# Shaping a nanobody against Trichuris dynein light chain

The target, a dynein light chain from Trichuris: MGEEVVIRHMEKKLCKEYDRRIRIITAEVHEKMLKVAVRLMCEGLQKKKPINDIAETIVRAFRKAMKHAHWHCVIGKRYGSNVSHEQGYYLYFYVDQLAIMLFRTRERCERDDDYDD

The starting binder, a nanobody: QVQLQESGGGLVQAGGSLRLSCAASGRTFIINYMAWFRQTPGKEREFVAAIGLDSGFTLYADSVKGRLTISRGNAKNTVSLQMNVLKPDDTAVYYCAAARTWGLTRPFYWGQGTQVTVSS

This is the structural model for those sequences.
């Protein structure tokens, strides 16, 4: 059984701390990044902020903390995705019914080559 | 490749204390986290505690919280498990583990284990 997997113990600790259902699907990140993302998501939900505002808050916090401009955050109940991301900078987790995908791309993102002329 | 060597196991009376150590060697730059698991005969290996080698972040199983303490050792890439107020139920083989991510998924390395026996 996988009951003693470290991810499951982390989920239990976070669920208790924030009193919400938290499920970690993929955590290819340093533990500090996971904790900050979960905290900001839960704080935003507690303040009843629109999910767009929560996503912006998370991205701004990561841009500032990591001094890196190319962070992206998607929040929703049901979506499909396929993204390229920098190795070690991909996080996908749930808070209640909401799926949060947070990732970093290299210095060059897909918009760098697309000019609107 | 990473090798893990546990030490400090042995026989101790209930209520006593014991300190386990684990040292990582080899390509240690690929690991960021170390942990302790334990296993009793007839049961699955149980998570005990984990620590981030750089950050010092710790995580404990509920069953051991307050009695067992994981910490980084004096030597680089070494961790210890301080075990206090030991109970016969703590009798198990204790395994050191190491991983690149805090989730302990990949890459994942195990030590050989060290026996801890708590007598009544």
């Amino acid at each position: 059984m996988g009951e003693e997997v470290v991810i499951r113990h982390m989920e239990k600790k976070l669920c208790k701390e924030y009193d919400r259902r938290i499920r970690i699907i993929t955590a290819e990140v340093h533990e500090k990044m996971l904790k900050v993302a979960v905290r900001l998501m839960c704080e935003g939900l507690q303040k009843k902020k629109p999910i767009n505002d929560i996503a912006e808050t998370i991205v701004r916090a990561f841009r500032k903390a990591m001094k890196h401009a190319h962070w992206h955050c998607v929040i929703g109940k049901r979506y499909g995705s396929n993204v390229s991301h920098e190795q070690g900078y991909y996080l996908y987790f749930y808070v209640d019914q909401l799926a949060i995908m947070l990732f970093r791309t290299r210095e060059r993102c897909e918009r760098d080559d697309d000019y609107d002329d | 490749q990473v090798q893990l060597q546990e030490s400090g196991g042995g026989l101790v009376q209930a209520g006593g204390s014991l300190r386990l150590s684990c040292a990582a060697s080899g390509r240690t730059f690929i690991i960021n986290y170390m942990a302790w698991f334990r296993q009793t005969p007839g049961k699955e290996r149980e998570f005990v505690a984990a620590i981030g080698l750089d950050s010092g972040f710790t995580l404990y199983a509920d069953s051991v919280k307050g009695r067992l303490t994981i910490s980084r050792g004096n030597a680089k890439n070494t961790v210890s498990l301080q075990m206090n107020v030991l109970k016969p139920d703590d009798t198990a083989v204790y395994y050191c583990a190491a991983a690149r991510t805090w989730g302990l998924t990949r890459p994942f390395y195990w030590g050989q284990g060290t026996q801890v026996t708590v007598s009544s």

The site spans the target's N-terminal helix, from Gly2 to Lys16, a strand and loop from Ala27 to His30, the helix beginning at Glu31, and a loop from Gln87 to Tyr89. Numbering is sequential along each chain and follows no antibody scheme. All structures and binding outcomes here come from computational prediction, not measurement.

## 1. Y33F, F57D and L104M

The starting binder has no reliable placement on the target, so its contacts are unknown. How does a design with Y33F, F57D and L104M, one substitution in each binding loop (CDR), compare with it?

It probably underperforms the start, which remains the current lead. This design cannot be placed either, so no contact explains the result.

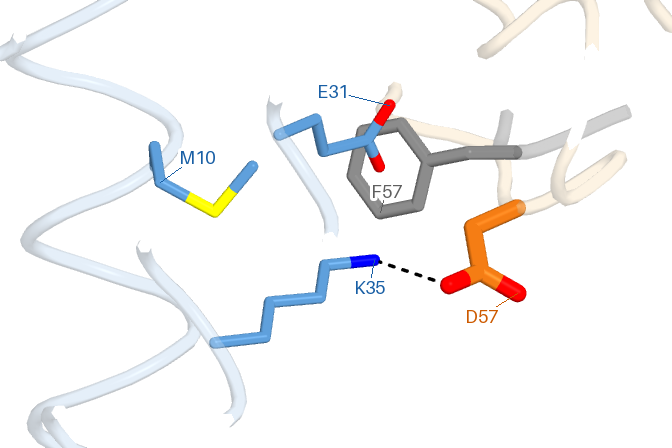
F57D near target Met10, Glu31 and Lys35, with the old side chain gray, the new one orange and target residues blue. In every panel, a dashed line is a polar contact in that particular model; some don't hold up in repeat predictions, and the text doesn't count them.

## 2. L104M

What does L104M alone, in CDR3, do to complex formation?

Complex formation is predicted to be favoured, and this becomes the current lead. Met104 grazes target Glu3 and Val6; perhaps its flexible, unbranched chain settles more easily than leucine. The previous setback therefore seems to involve Y33F, F57D or both.

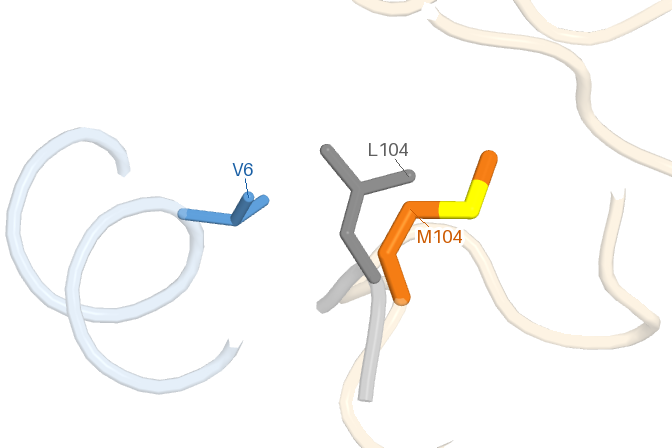
L104M beside target Val6.

## 3. I31L

Binder Ile31, in CDR1, makes no lasting contact with the target. Does I31L strengthen, weaken or preserve binding?

It weakens binding, by this prediction, and is set aside. The binder loses its reliable placement, for reasons the contacts do not reveal.

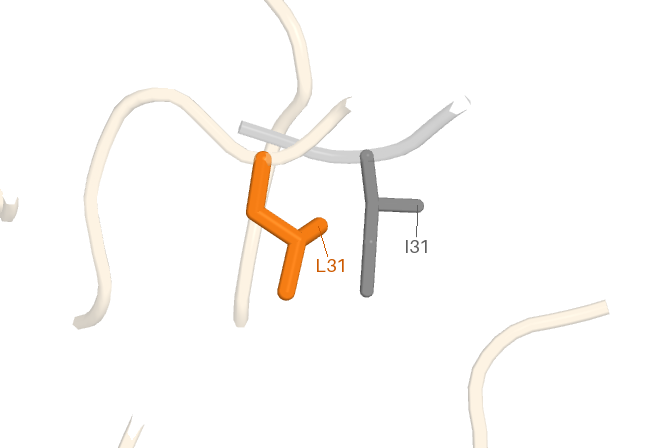
I31L, with no target residue close enough to draw.

## 4. Y33W, L59A and R100S

Binder Tyr33 hydrogen-bonds to target Glu31, Leu59 in CDR2 rests against target His9, Met10 and Lys13, and Arg100 has no regular partner. With Y33W, L59A and R100S, is binding increased, decreased or unchanged?

Predicted binding is decreased, and no clear arrangement emerges. Tryptophan lacks tyrosine's hydroxyl and alanine gives up most of leucine's nonpolar surface. Either could matter, but the three substitutions cannot be separated.

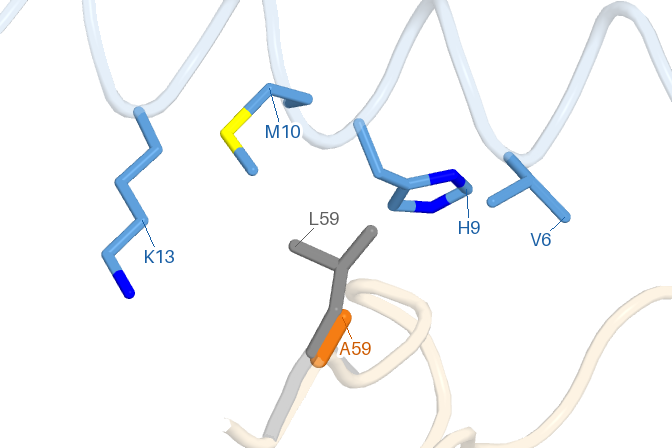
L59A laid onto the earlier pose, near target Val6, His9, Met10 and Lys13.

## 5. L59F

L59F puts an aromatic ring where leucine meets target His9, Met10 and Lys13. How does this design compare with the current lead?

It probably underperforms by a wide margin. The binder no longer docks convincingly, suggesting that a rigid ring fits poorly against this stretch of helix, hydrophobic though it is.

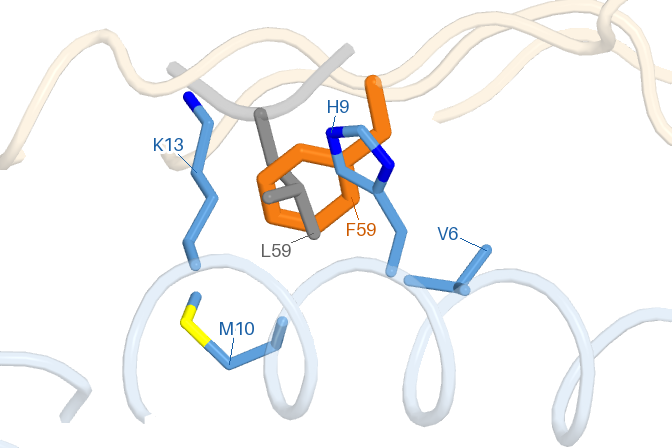
L59F with target Val6, His9, Met10 and Lys13.

## 6. I31L, D54V and R106Y

Binder Ile31 and Asp54 have no persistent contacts, while Arg106 brushes target Glu3. What happens to complex formation with I31L, D54V and R106Y?

It is predicted to be favoured, and all three join Met104 in the current lead. Leu31 and Val54 still lack partners, Tyr106 lightly meets target Glu3 and Glu28, and binder Phe108 gains a backbone hydrogen bond to Glu3. No single substitution can take the credit, and I31L is carried along despite faring worse alone.

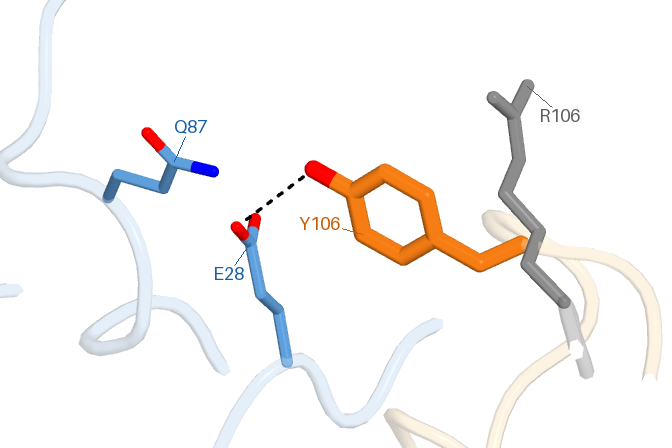
R106Y near target Glu28 and Gln87.

## 7. Y33A, V54D and M104A

Binder Tyr33 now leans on target Val6, Val54 is free, and Met104 lies along target Glu3, Glu4 and Ile7. Do Y33A, V54D and M104A strengthen, weaken or preserve binding?

They are expected to weaken it. Ala33 loses touch with the target, and Ala104 keeps only Glu3. Asp54 reaches target His30 and binder Asp62 gains a salt bridge to target Lys12, but these apparently cannot repay the lost nonpolar packing.

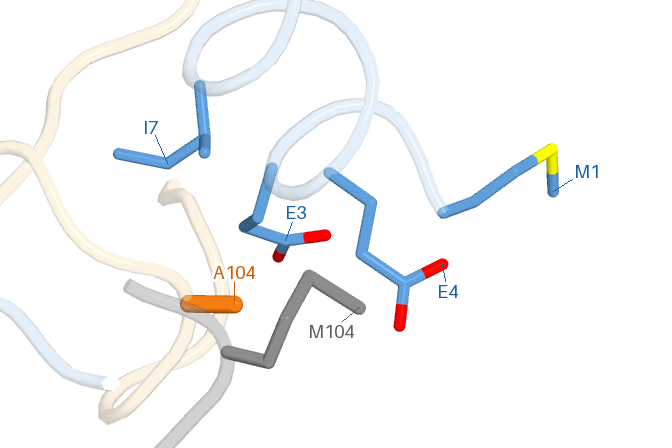
M104A with target Met1, Glu3, Glu4 and Ile7.

## 8. G52K, W102R and M104N

Binder Gly52 skims target Glu31, Trp102 covers Val6, Met10, Glu31 and Leu34, and Met104 meets Glu3, Glu4 and Ile7. How do G52K, W102R and M104N affect complex formation?

It is predicted to be strongly disfavoured, with no dependable pose. Charged and polar groups plausibly suit this partly greasy surface poorly, though the blame cannot be divided.

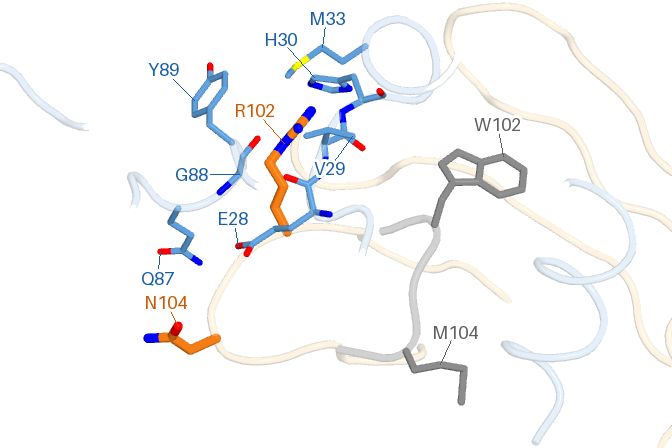
W102R and M104N laid onto the earlier pose, near target residues including Glu28, Val29, His30 and Tyr89.

## 9. L59Y

Binder Leu59 still sits against target His9, Met10 and Lys13. How does L59Y fare against the current lead?

It probably does far worse, and its placement becomes uncertain. Tyrosine echoes phenylalanine despite its added hydroxyl, which points to the bulk or shape of the ring.

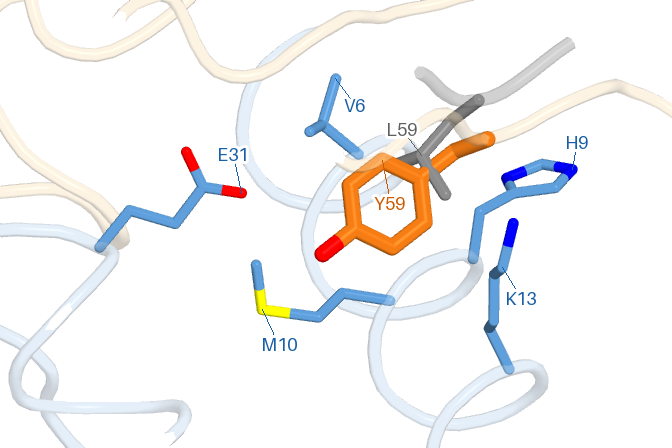
L59Y with target Val6, His9, Met10, Lys13 and Glu31.

## 10. P107H

Binder Pro107, in CDR3, only just reaches target Glu3. What does P107H do to complex formation?

Complex formation is predicted to be disfavoured. His107 finds no stable partner. Binder Leu59 gains contact with target Val6, but Phe37 loses Val6, Met104 loses Glu4, and Phe108 loses its backbone bond to Glu3. Proline restricts the backbone, so it may hold its neighbours in position.

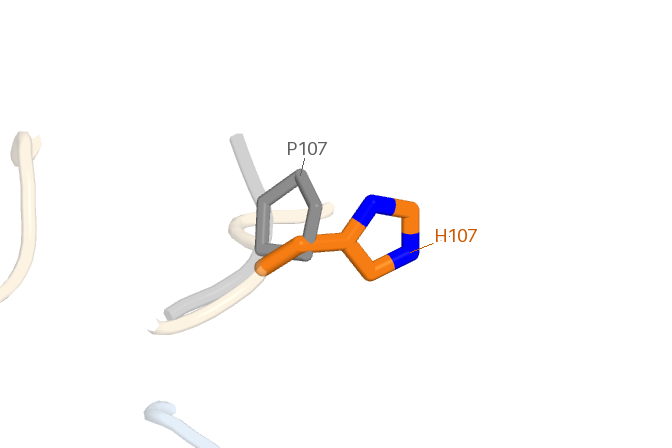
P107H, with the old binder laid onto the new pose and no target residue close enough to draw.

## 11. Y106G

Binder Tyr106 has only glancing contact with target Glu3 and Glu28. Does Y106G strengthen, weaken or preserve binding?

It weakens binding, as modelled. Gly106 merely brushes Glu3, and although binder Trp102 gains a hydrogen bond to target Glu31, the Phe108 backbone bond disappears again. Glycine may leave the loop too loose.

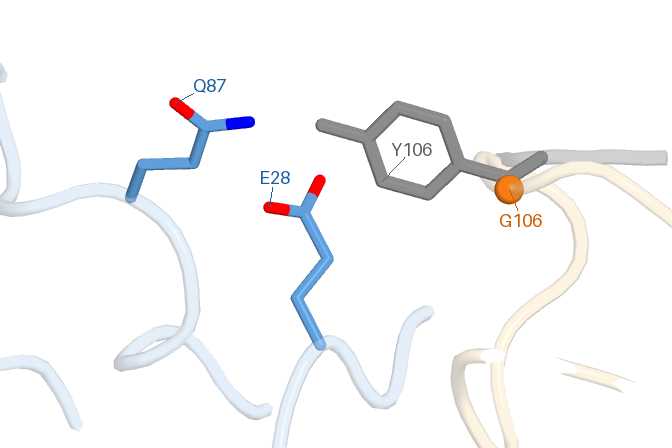
Y106G near target Glu28 and Gln87.

## 12. Y33N, L59I and Y106L

Binder Tyr33 contacts target Val6, Leu59 contacts His9, Met10 and Lys13, and Tyr106 grazes Glu3 and Glu28. With Y33N, L59I and Y106L, is binding increased, decreased or unchanged?

Computed binding is greatly decreased, and the binder has no settled position. Losing two aromatic rings could be responsible, but this design alone cannot clear isoleucine.

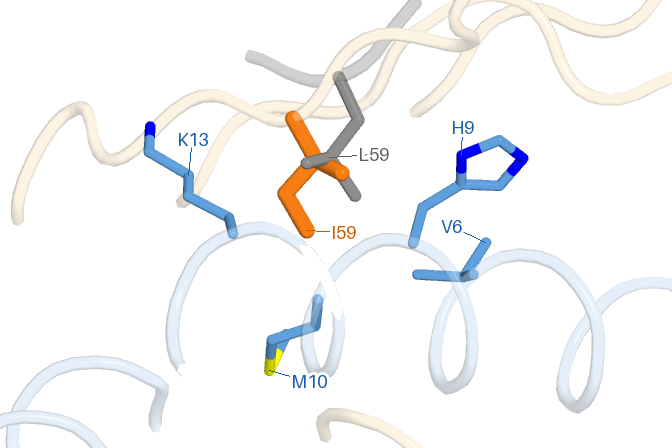
L59I, one of three substitutions, near target Val6, His9, Met10 and Lys13.

## 13. L59I

L59I alone moves the branch point of the side chain facing target His9, Met10 and Lys13. How does it compare with the current lead?

It probably matches the current lead, which keeps leucine. Ile59 retains His9 and Met10, so a similarly sized aliphatic group seems sufficient. The previous loss thus likely involves Y33N, Y106L or both.

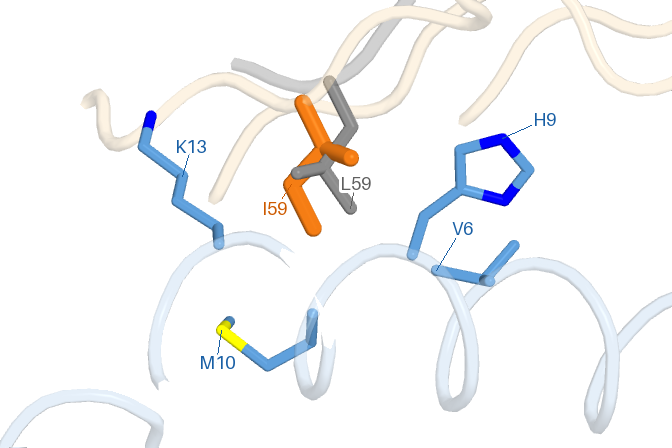
L59I with target Val6, His9, Met10 and Lys13.

## 14. W102H

Binder Trp102, in CDR3, spreads over target Val6, Met10, Glu31 and Leu34. What does W102H, a smaller and more polar ring, do to complex formation?

It is predicted to be strongly favoured, and this becomes the current lead. The pose shifts: His102 nestles against target Gly88 and Tyr89 and forms a backbone-to-backbone hydrogen bond with Val29. Binder Met104 leaves target Glu4 and bonds likewise with Ala27. In CDR1, Leu31 gains a backbone bond to target His30, and Asn32 meets Glu31.

The smaller ring may let CDR3 pair with the target's backbone, much as neighbouring strands do in a sheet. Arginine brought no such gain here, though it came with two other substitutions.

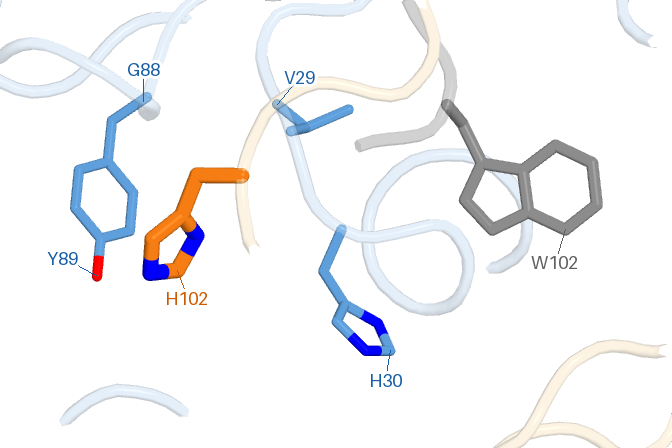
W102H near target Val29, His30, Gly88 and Tyr89, with the old binder laid onto the new pose.

## 15. L31I, G103T and Y106R

Binder Leu31 bonds through its backbone to target His30, Gly103 skims Ala27, Glu28 and Val29, and Tyr106 now rests on Glu28 and hydrogen-bonds to it. Do L31I, G103T and Y106R strengthen, weaken or preserve binding?

They weaken it, by this prediction. Ile31 only grazes His30, Thr103 keeps glycine's light contacts, and Arg106 lies against target Glu3 instead of Glu28. Binder Phe37 loses target Gly2 and Val6, and His102 loses Tyr89. The missing hydrogen bonds and packing plausibly contribute, but no substitution is isolated.

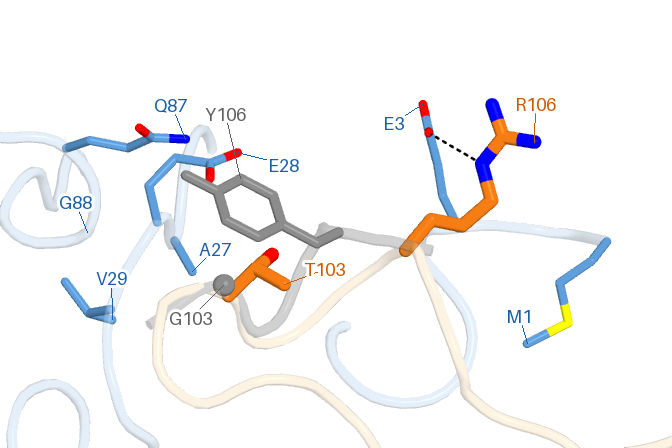
Y106R and G103T among target residues including Glu3, Ala27, Glu28 and Val29.

## 16. F108H

Binder Phe108 covers target Gly2, Glu3 and Val6 and makes a backbone bond to Glu3. With F108H, is binding increased, decreased or unchanged?

Predicted binding is sharply decreased, with no trustworthy placement. Histidine could offer the same backbone bond, so the larger, nonpolar ring is probably what matters.

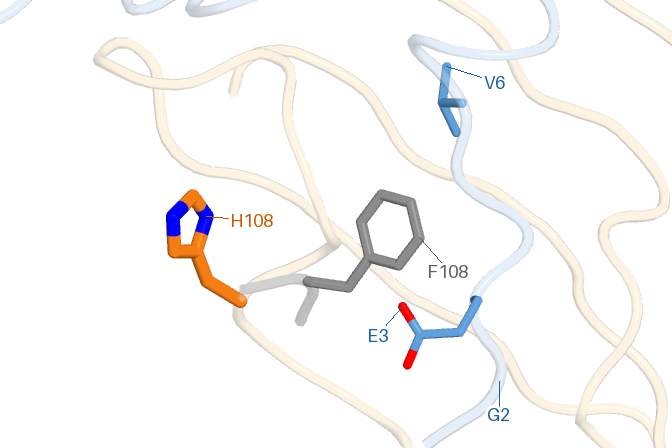
F108H with target Gly2, Glu3 and Val6.

## 17. Y33A

Binder Tyr33 still leans on target Val6. How does Y33A alone compare with the current lead?

It probably underperforms badly, and the binder cannot be placed with confidence. A methyl group presumably cannot fill the space that the ring occupies beside Val6.

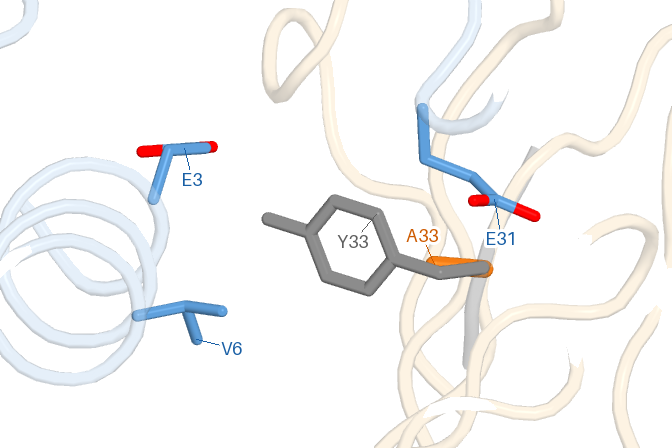
Y33A laid onto the earlier pose, near target Glu3, Val6 and Glu31.

## What this target wants

The best is design 14, which carries I31L, D54V, W102H, L104M and R106Y. It has a confidently modelled interface and is predicted to bind far better than the start.

Its sequence: QVQLQESGGGLVQAGGSLRLSCAASGRTFILNYMAWFRQTPGKEREFVAAIGLVSGFTLYADSVKGRLTISRGNAKNTVSLQMNVLKPDDTAVYYCAAARTHGMTYPFYWGQGTQVTVSS

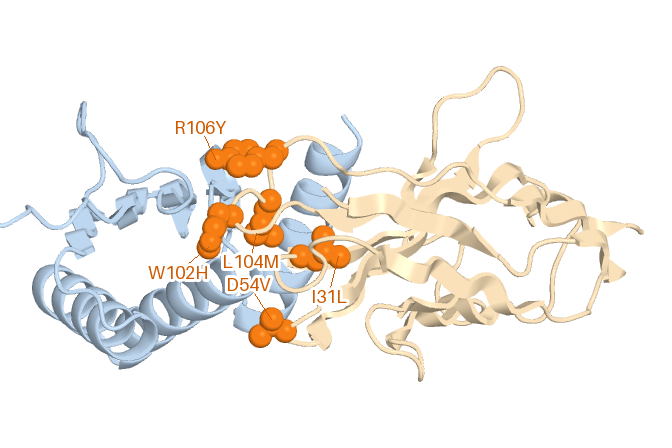
The final complex, with the target pale blue, the binder pale orange and side chains that differ from the start as orange spheres.

Along the target's N-terminal helix, the predictions favour nonpolar packing of the appropriate size. Binder Tyr33 and Phe108 set rings against target Val6, joined by framework Phe37 and Phe47, which are never varied. Binder position 59 prefers leucine or isoleucine against target His9 and Met10.

Along target Ala27 to Glu31, they favour a CDR3 that pairs backbone to backbone, with histidine preferred over tryptophan at 102. Binder Met104 bonds with target Ala27 and Val29 while also reaching Ile7 and Leu34. Binder Tyr106 engages target Glu28, and Pro107 seems to brace the loop. Binder Leu31 and Val54 both meet target His30, although neither shows a benefit in isolation.

The predictions argue against aromatic rings at binder position 59, alanine at 33, glycine at 106, and histidine at 107 or 108.